Interviewer: A tryptophan stands out on the mostly helical site of this target, a conserved domain protein from delta proteobacterium NaphS2.

The target sequence, possibly one domain of the protein, is: MDNLSNQVPDLIQDKKFDEAEAVCRKLLRQYPEEIDGLHRYAELYEAQGKNWDAAEYYRKAVAFAEKAGGFGKESVQSFRQKAEKLALAEKG

The starting binder, a nanobody, is: QVQLVETGGGLVQPGGSLRLSCTASGFSISGSALTWYRQAPGKQRELVAVILGKEDRTNYTDSVRGRFTISRDNTKNMVYLQMNSLKPEDTAVYYCNVGFTSSWGQGTQVTVSS

Co-folded model of the target and the binder:
Amino acid sequence: MDNLSNQVPDLIQDKKFDEAEAVCRKLLRQYPEEIDGLHRYAELYEAQGKNWDAAEYYRKAVAFAEKAGGFGKESVQSFRQKAEKLALAEKG
Amino acid sequence: QVQLVETGGGLVQPGGSLRLSCTASGFSISGSALTWYRQAPGKQRELVAVILGKEDRTNYTDSVRGRFTISRDNTKNMVYLQMNSLKPEDTAVYYCNVGFTSSWGQGTQVTVSS
């Protein structure tokens, strides 16, 4: 799981968005009990300027973290602040 | 604990208006982004409108821009959605949210039908 998840930032940096999305879909399908699919999908949408799609995935990440527990308050707040900023930006 | 109670929904003809209200308790709205979402039958819940808790900035989904207005009353800890020029596609259960949380109220049904 961690090796798969860590591919997404590199693919985004290289602007290989279709490949990054394929990895995000695989994370969601194969590791639905981990936050990574939600978080990486949010980052992917954010990198593409798809702000409301990104905001929705950041909101889903907050919901996951609140339900699962074990996440630091700072991390949850960071996702929440991302969702807020993206929701107020250009519609995506 | 956060509690959200949405009211003001109903059955209305196309072109009509409704004003939705959301009462928040257990959480101050003054420091948070405030949102309205809606969920039509068989569809995912979608963000409709947002207003910042500490500034006068708003944003809306395109299908409601110019027709809906989100507002707040920090003194009453309430959020509002004024809905004008309603269309059948606005039919949904409407939910407010504070701070992009996982907590949801029961919502209020809006039905736009001739």

What kind of evidence is there?

Designer: The interfaces are modelled and the binding effects predicted from them, so neither is measured. Numbering runs sequentially along each chain, with no antibody scheme.

Interviewer: Binder Leu52, in CDR2, rests against target Glu84 and Leu88. Does L52Y improve or worsen binding?

Designer: It worsens predicted binding. The mutant has no reliable pose, so I can only infer that the aromatic ring is too bulky there. The starting sequence remains the working design.

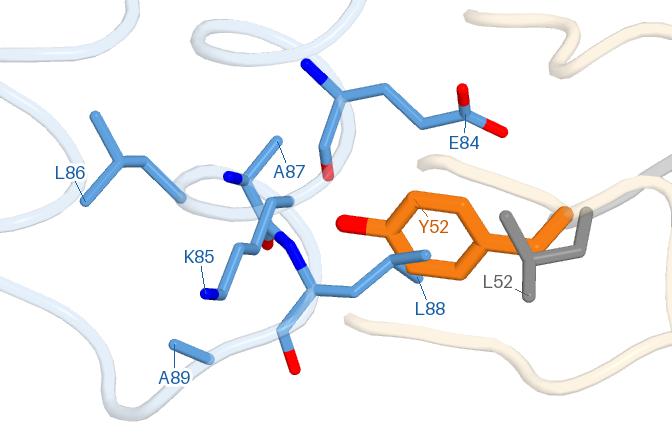
L52Y is overlaid on the earlier pose near target Glu84 and Leu88, with the old side chain gray, the new one orange and target residues blue. Throughout, dashed lines are the polar contacts of just the one model drawn; a bond that most other predictions lack is treated as absent in the text.

Interviewer: Binder Phe100, in CDR3, nestles among target Arg59, Ala83, Glu84 and Ala87. Is F100M a favourable change?

Designer: No, it is predicted to be unfavourable, and no dependable pose emerges. Flexible methionine probably fills that space less well than a flat, rigid ring. Phenylalanine stays.

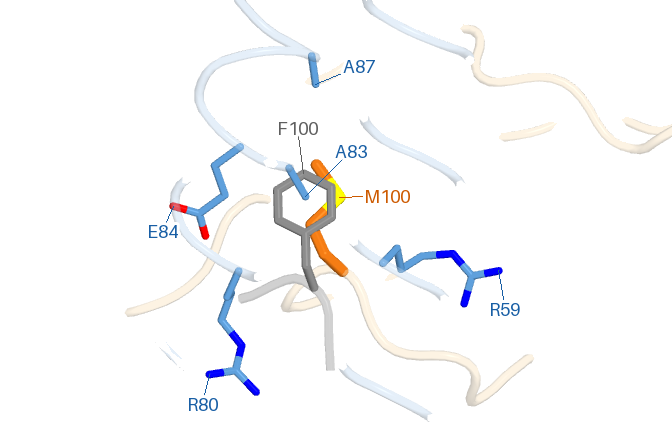
F100M is shown among target Arg59, Ala83, Glu84 and Ala87.

Interviewer: One mutant combines L52D, R57S and T101S. Binder Leu52 lies against target Glu84 and Leu88, binder Arg57 grazes that leucine, and binder Thr101 skims target Arg59, Glu66 and Arg80. Would the set tighten or loosen the grip?

Designer: Tighten it, by prediction, so this becomes the working design. Asp52 keeps the contact with target Leu88 but brings a like charge near Glu84, while both new serines touch the target only lightly. These contacts do not explain the gain, and no single mutation can take the credit.

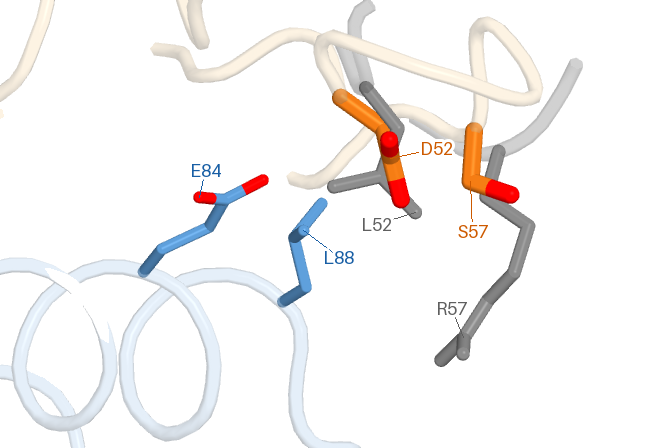
L52D and R57S are shown beside target Glu84 and Leu88.

Interviewer: Binder Asn59, in CDR2, leans on target Trp52 and hydrogen-bonds to the backbone of Ala87 and Ala89. True or false: N59D would outperform the working design.

Designer: False, it is predicted to do far worse, with no settled pose, and is dropped. Asparagine's amide can donate hydrogen bonds to backbone carbonyls. Aspartate cannot, and its charge is probably costly to bury.

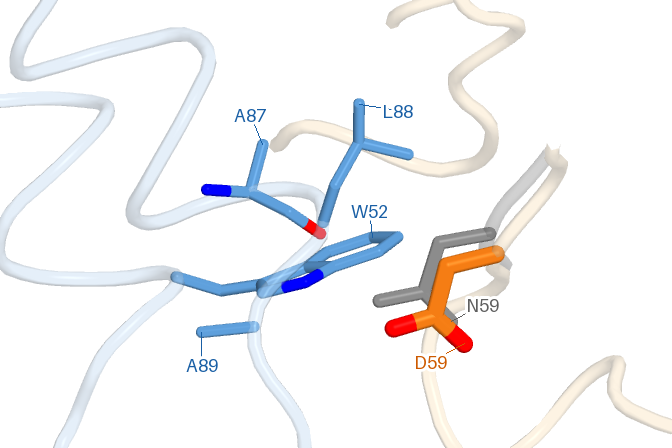
N59D is shown with target Trp52, Ala87, Leu88 and Ala89.

Interviewer: Binder Ser30, in CDR1, has no consistent contact with the target. Does S30K help or hurt binding?

Designer: Neither; the prediction is neutral. Lysine finds no lasting partner either, presumably because it lies outside the interface. Serine is kept.

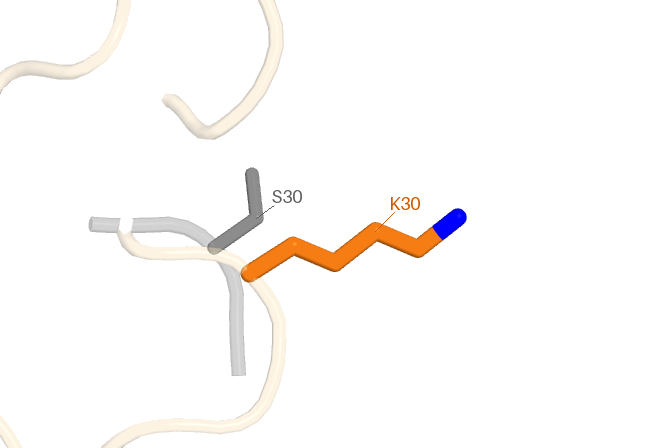
S30K is shown with no target residue close enough to draw.

Interviewer: Binder Ser101 brushes target Arg59, Val62, Glu66 and Arg80. Is the reversal, S101T, favourable?

Designer: It is computed to be neutral, so serine stays. Threonine hydrogen-bonds to target Arg59 through its backbone, with no clear benefit. This suggests that T101S contributes little to the earlier gain.

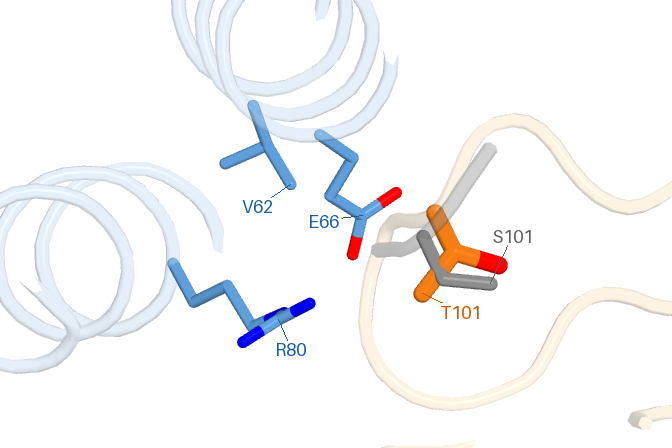
S101T is shown near target Val62, Glu66 and Arg80.

Interviewer: The backbone of binder Gly99, in CDR3, hydrogen-bonds to target Arg80. Would G99L tighten or loosen the grip?

Designer: Loosen it greatly, the prediction says, leaving no trustworthy pose. A large, branched side chain probably crowds the loop where its backbone approaches the target. Glycine remains.

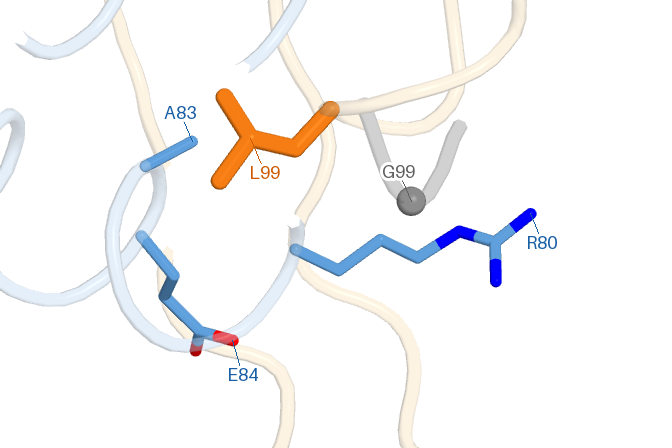
G99L is overlaid on the earlier pose beside target Arg80, Ala83 and Glu84.

Interviewer: Take V50Y, D52K and S101N together. Binder Val50, in CDR2, sits against target Ala87 and Leu88. Binder Asp52 meets that leucine close to target Glu84, and binder Ser101 has only its glancing contacts. True or false: this mutant would beat the working design.

Designer: False, it is expected to fall far behind, and none of these mutations is kept. It has no credible pose. Tyrosine may overfill the space valine occupies, but the effects cannot be separated.

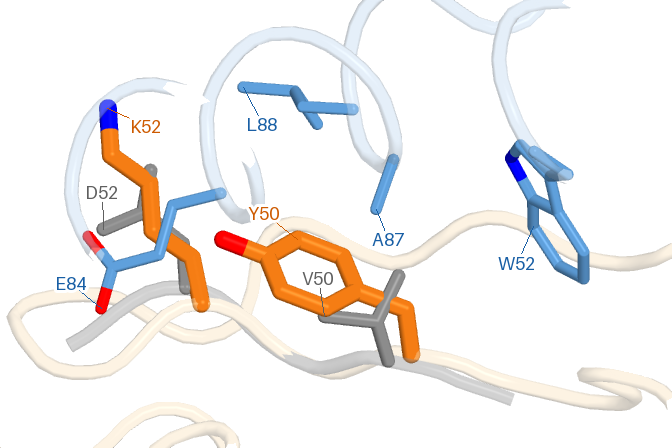
V50Y and D52K are shown with target Trp52, Glu84, Ala87 and Leu88.

Interviewer: Back at binder Gly99, with its backbone bond to target Arg80, does G99S improve or worsen binding?

Designer: Neither; predicted binding is about the same, and glycine stays. Serine preserves the backbone bond. Set beside leucine, it suggests that the position needs a small residue, though not necessarily glycine.

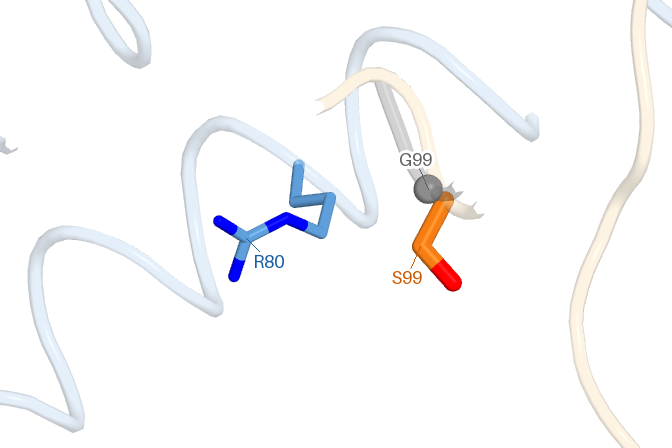
G99S is shown next to target Arg80.

Interviewer: Consider A33K, D52N and S102Y. Binder Ala33, in CDR1, touches target Glu84, and binder Asp52 lies nearby on target Leu88. Binder Ser102, in CDR3, contacts target Ala63 and hydrogen-bonds to Glu66 through both backbone and side chain. Is the combination favourable?

Designer: No, it is predicted to be strongly unfavourable and is set aside. The mutant cannot be placed with confidence. Lysine and tyrosine each replace a small interface residue, so crowding is plausible, but no one mutation can be blamed.

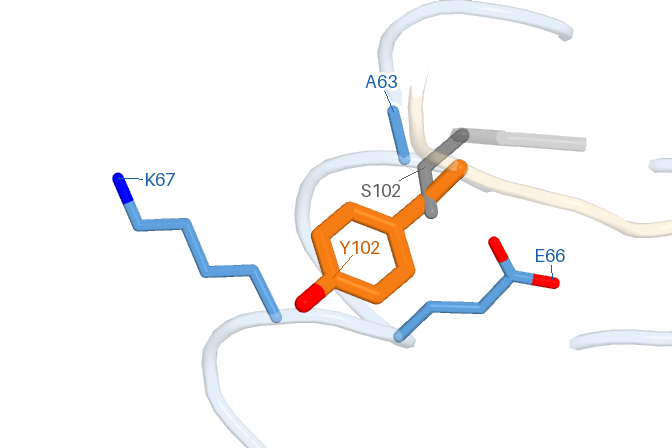
S102Y is overlaid on the earlier pose near target Ala63, Glu66 and Lys67.

Interviewer: With binder Ser102 still touching target Ala63 and bonded to Glu66, would S102G tighten or loosen the grip?

Designer: Tighten it, by a large predicted margin, making this the working design. Gly102 keeps only the backbone bond to target Glu66. New backbone hydrogen bonds join binder Gly53 to target Glu84 and binder Ser101 to target Arg59. Meanwhile, binder Tyr37 loses contact with that arginine, and binder Asp62 loses its salt bridge to target Lys91. Removing the side chain seems to let the loops settle into a better fit, outweighing those losses.

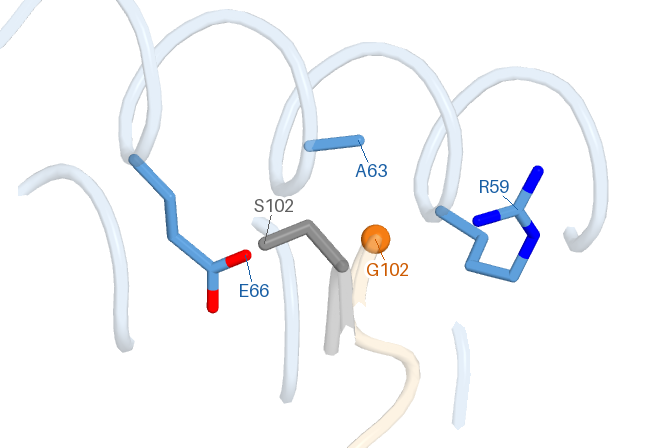
S102G is shown with target Arg59, Ala63 and Glu66.

Interviewer: Binder Ser101 now has that backbone bond to target Arg59. True or false: S101D would outperform the working design.

Designer: False, its computed binding is far worse, so serine stays. Aspartate keeps the bond and adds a salt bridge to target Arg80, but it also sits near target Glu66. That repulsion, plus the cost of shedding water, probably outweighs the attraction.

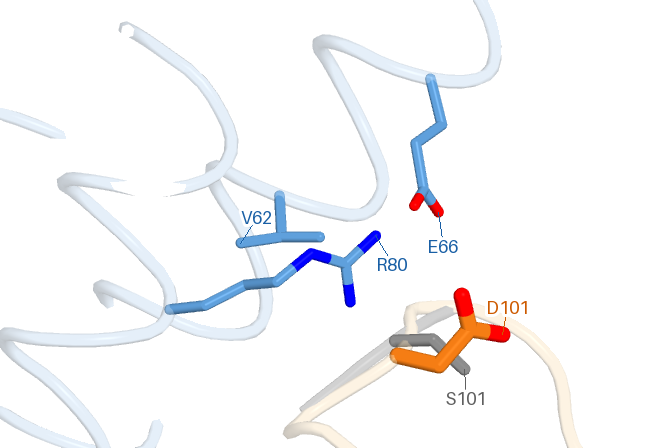
S101D is shown near target Val62, Glu66 and Arg80.

Interviewer: Binder Phe100 still contacts target Arg59, Ala83, Glu84 and Ala87. In the present design, does F100M improve or worsen binding?

Designer: It sharply worsens predicted binding and is dropped again. Methionine misses target Ala87, which binder Leu47 now touches, and binder Gly53 loses its bond to target Glu84. The ring appears both to fill this patch and to help seat the neighbouring loop.

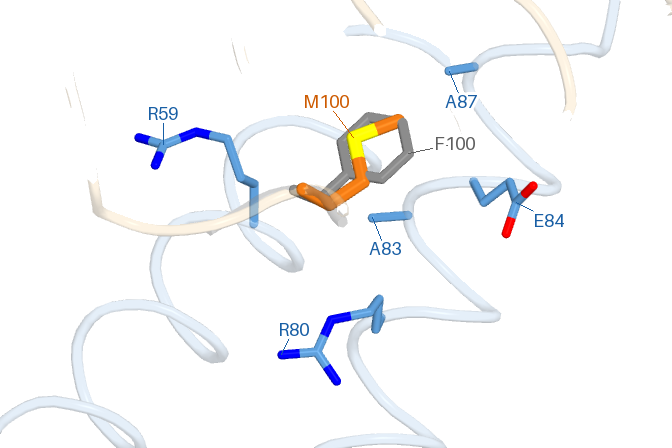
F100M is shown with target Arg59, Arg80, Ala83, Glu84 and Ala87.

Interviewer: Binder Gly102 bonds through its backbone to target Glu66. Is G102R favourable?

Designer: No, the prediction is strongly unfavourable, and glycine stays. Arginine lies against target Ala63, Glu66 and Lys67, but the backbone bond disappears and no salt bridge replaces it. Its bulk likely holds the loop away from the helix.

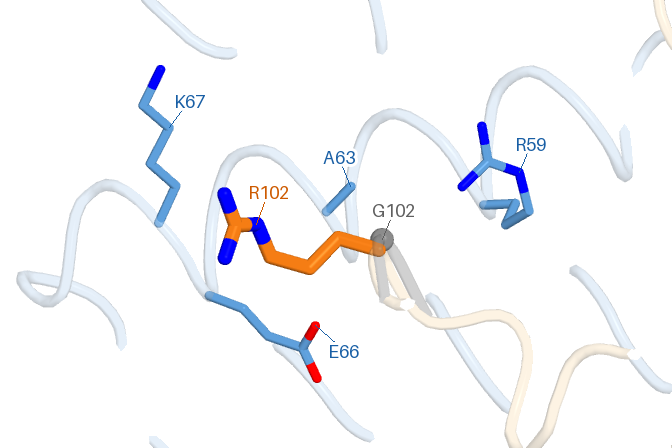
G102R is shown beside target Arg59, Ala63, Glu66 and Lys67.

Interviewer: Binder Ser57, in CDR2, just grazes target Leu88. Would S57A tighten or loosen the grip?

Designer: Neither, likely; the predictions are about level. Alanine makes the same faint contact, suggesting that the hydroxyl matters little. Serine is retained.

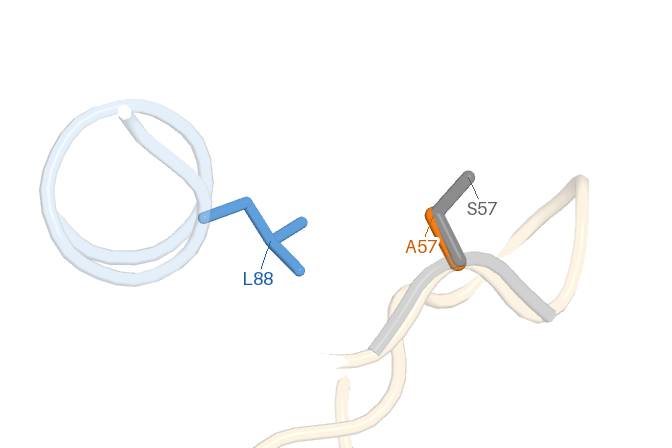
S57A is shown near target Leu88.

Interviewer: Return to binder Gly102 and its backbone bond to target Glu66. True or false: G102Y would beat the working design.

Designer: False, it is predicted to bind far worse, so glycine remains. Tyrosine keeps that bond and presses on target Ala63 and Glu66, and binder Tyr37 regains target Arg59. However, the backbone bonds from binder Gly53 and Ser101 vanish. Along with serine and arginine, this suggests that a side chain here obstructs the better fit.

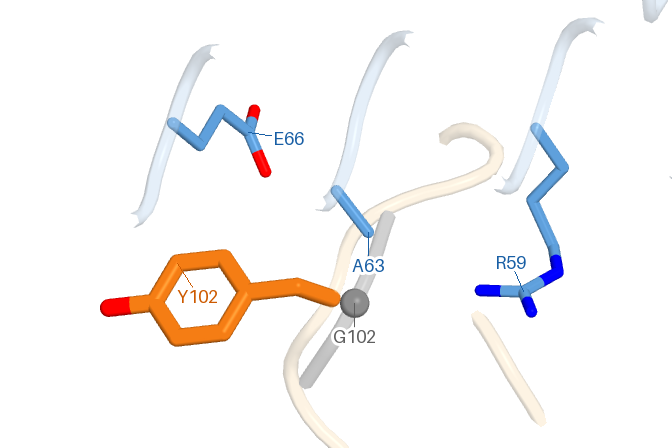
G102Y is shown with target Arg59, Ala63 and Glu66.

Interviewer: Binder Asp52 rests on target Leu88, with its charge near Glu84. Does D52S improve or worsen binding?

Designer: It improves predicted binding and joins the working design. Serine only brushes those target residues, so the gain probably comes from relieving repulsion without adding bulk.

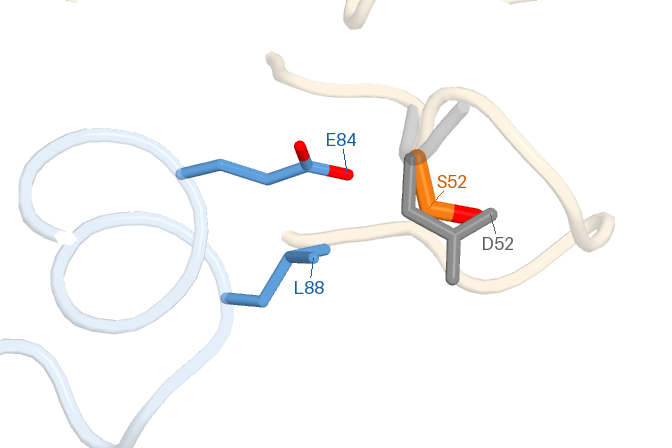
D52S is shown beside target Glu84 and Leu88.

Interviewer: Which design comes out best overall?

Designer: The one carrying L52S, R57S, T101S and S102G. It is predicted to bind far better than the start, with a confidently modelled interface.

Its sequence is: QVQLVETGGGLVQPGGSLRLSCTASGFSISGSALTWYRQAPGKQRELVAVISGKEDSTNYTDSVRGRFTISRDNTKNMVYLQMNSLKPEDTAVYYCNVGFSGSWGQGTQVTVSS

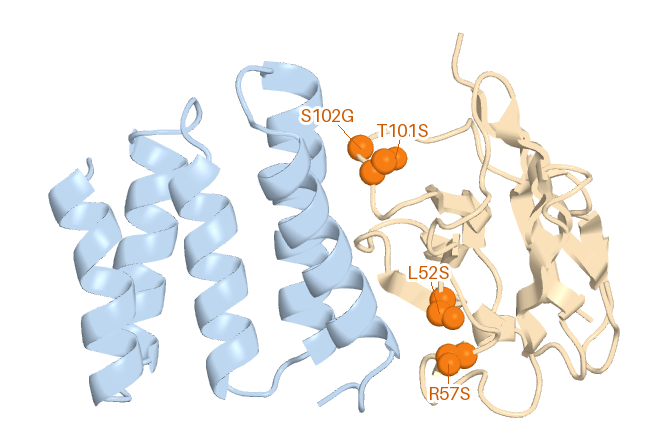
The final complex shows the target in pale blue and the binder in pale orange, with side chains that differ from the start as orange spheres.

Interviewer: What does this target want from a binder?

Designer: The predictions favour phenylalanine at binder position 100, spanning the patch between target Arg59 and Ala87, and asparagine at binder position 59, offering a neutral amide to the target backbone. Around them, binder Leu47 and Thr61 meet target Trp52, binder Val50 covers target Ala87 and Leu88, binder Ala33 touches target Glu84, and binder Trp104 lies on target Arg59. None of those supporting residues is tested alone.

Backbone hydrogen bonds from binder positions 53, 99, 101 and 102 reach the target's charged side chains, and small residues seem to allow that close approach. The predictions favour glycine at 102 and serine over aspartate at 52, while tolerating glycine or serine at 99 and serine or threonine at 101. They disfavour bulk at binder positions 52, 99 and 102, methionine at 100, and aspartate at 59 or 101, even where it gains a salt bridge.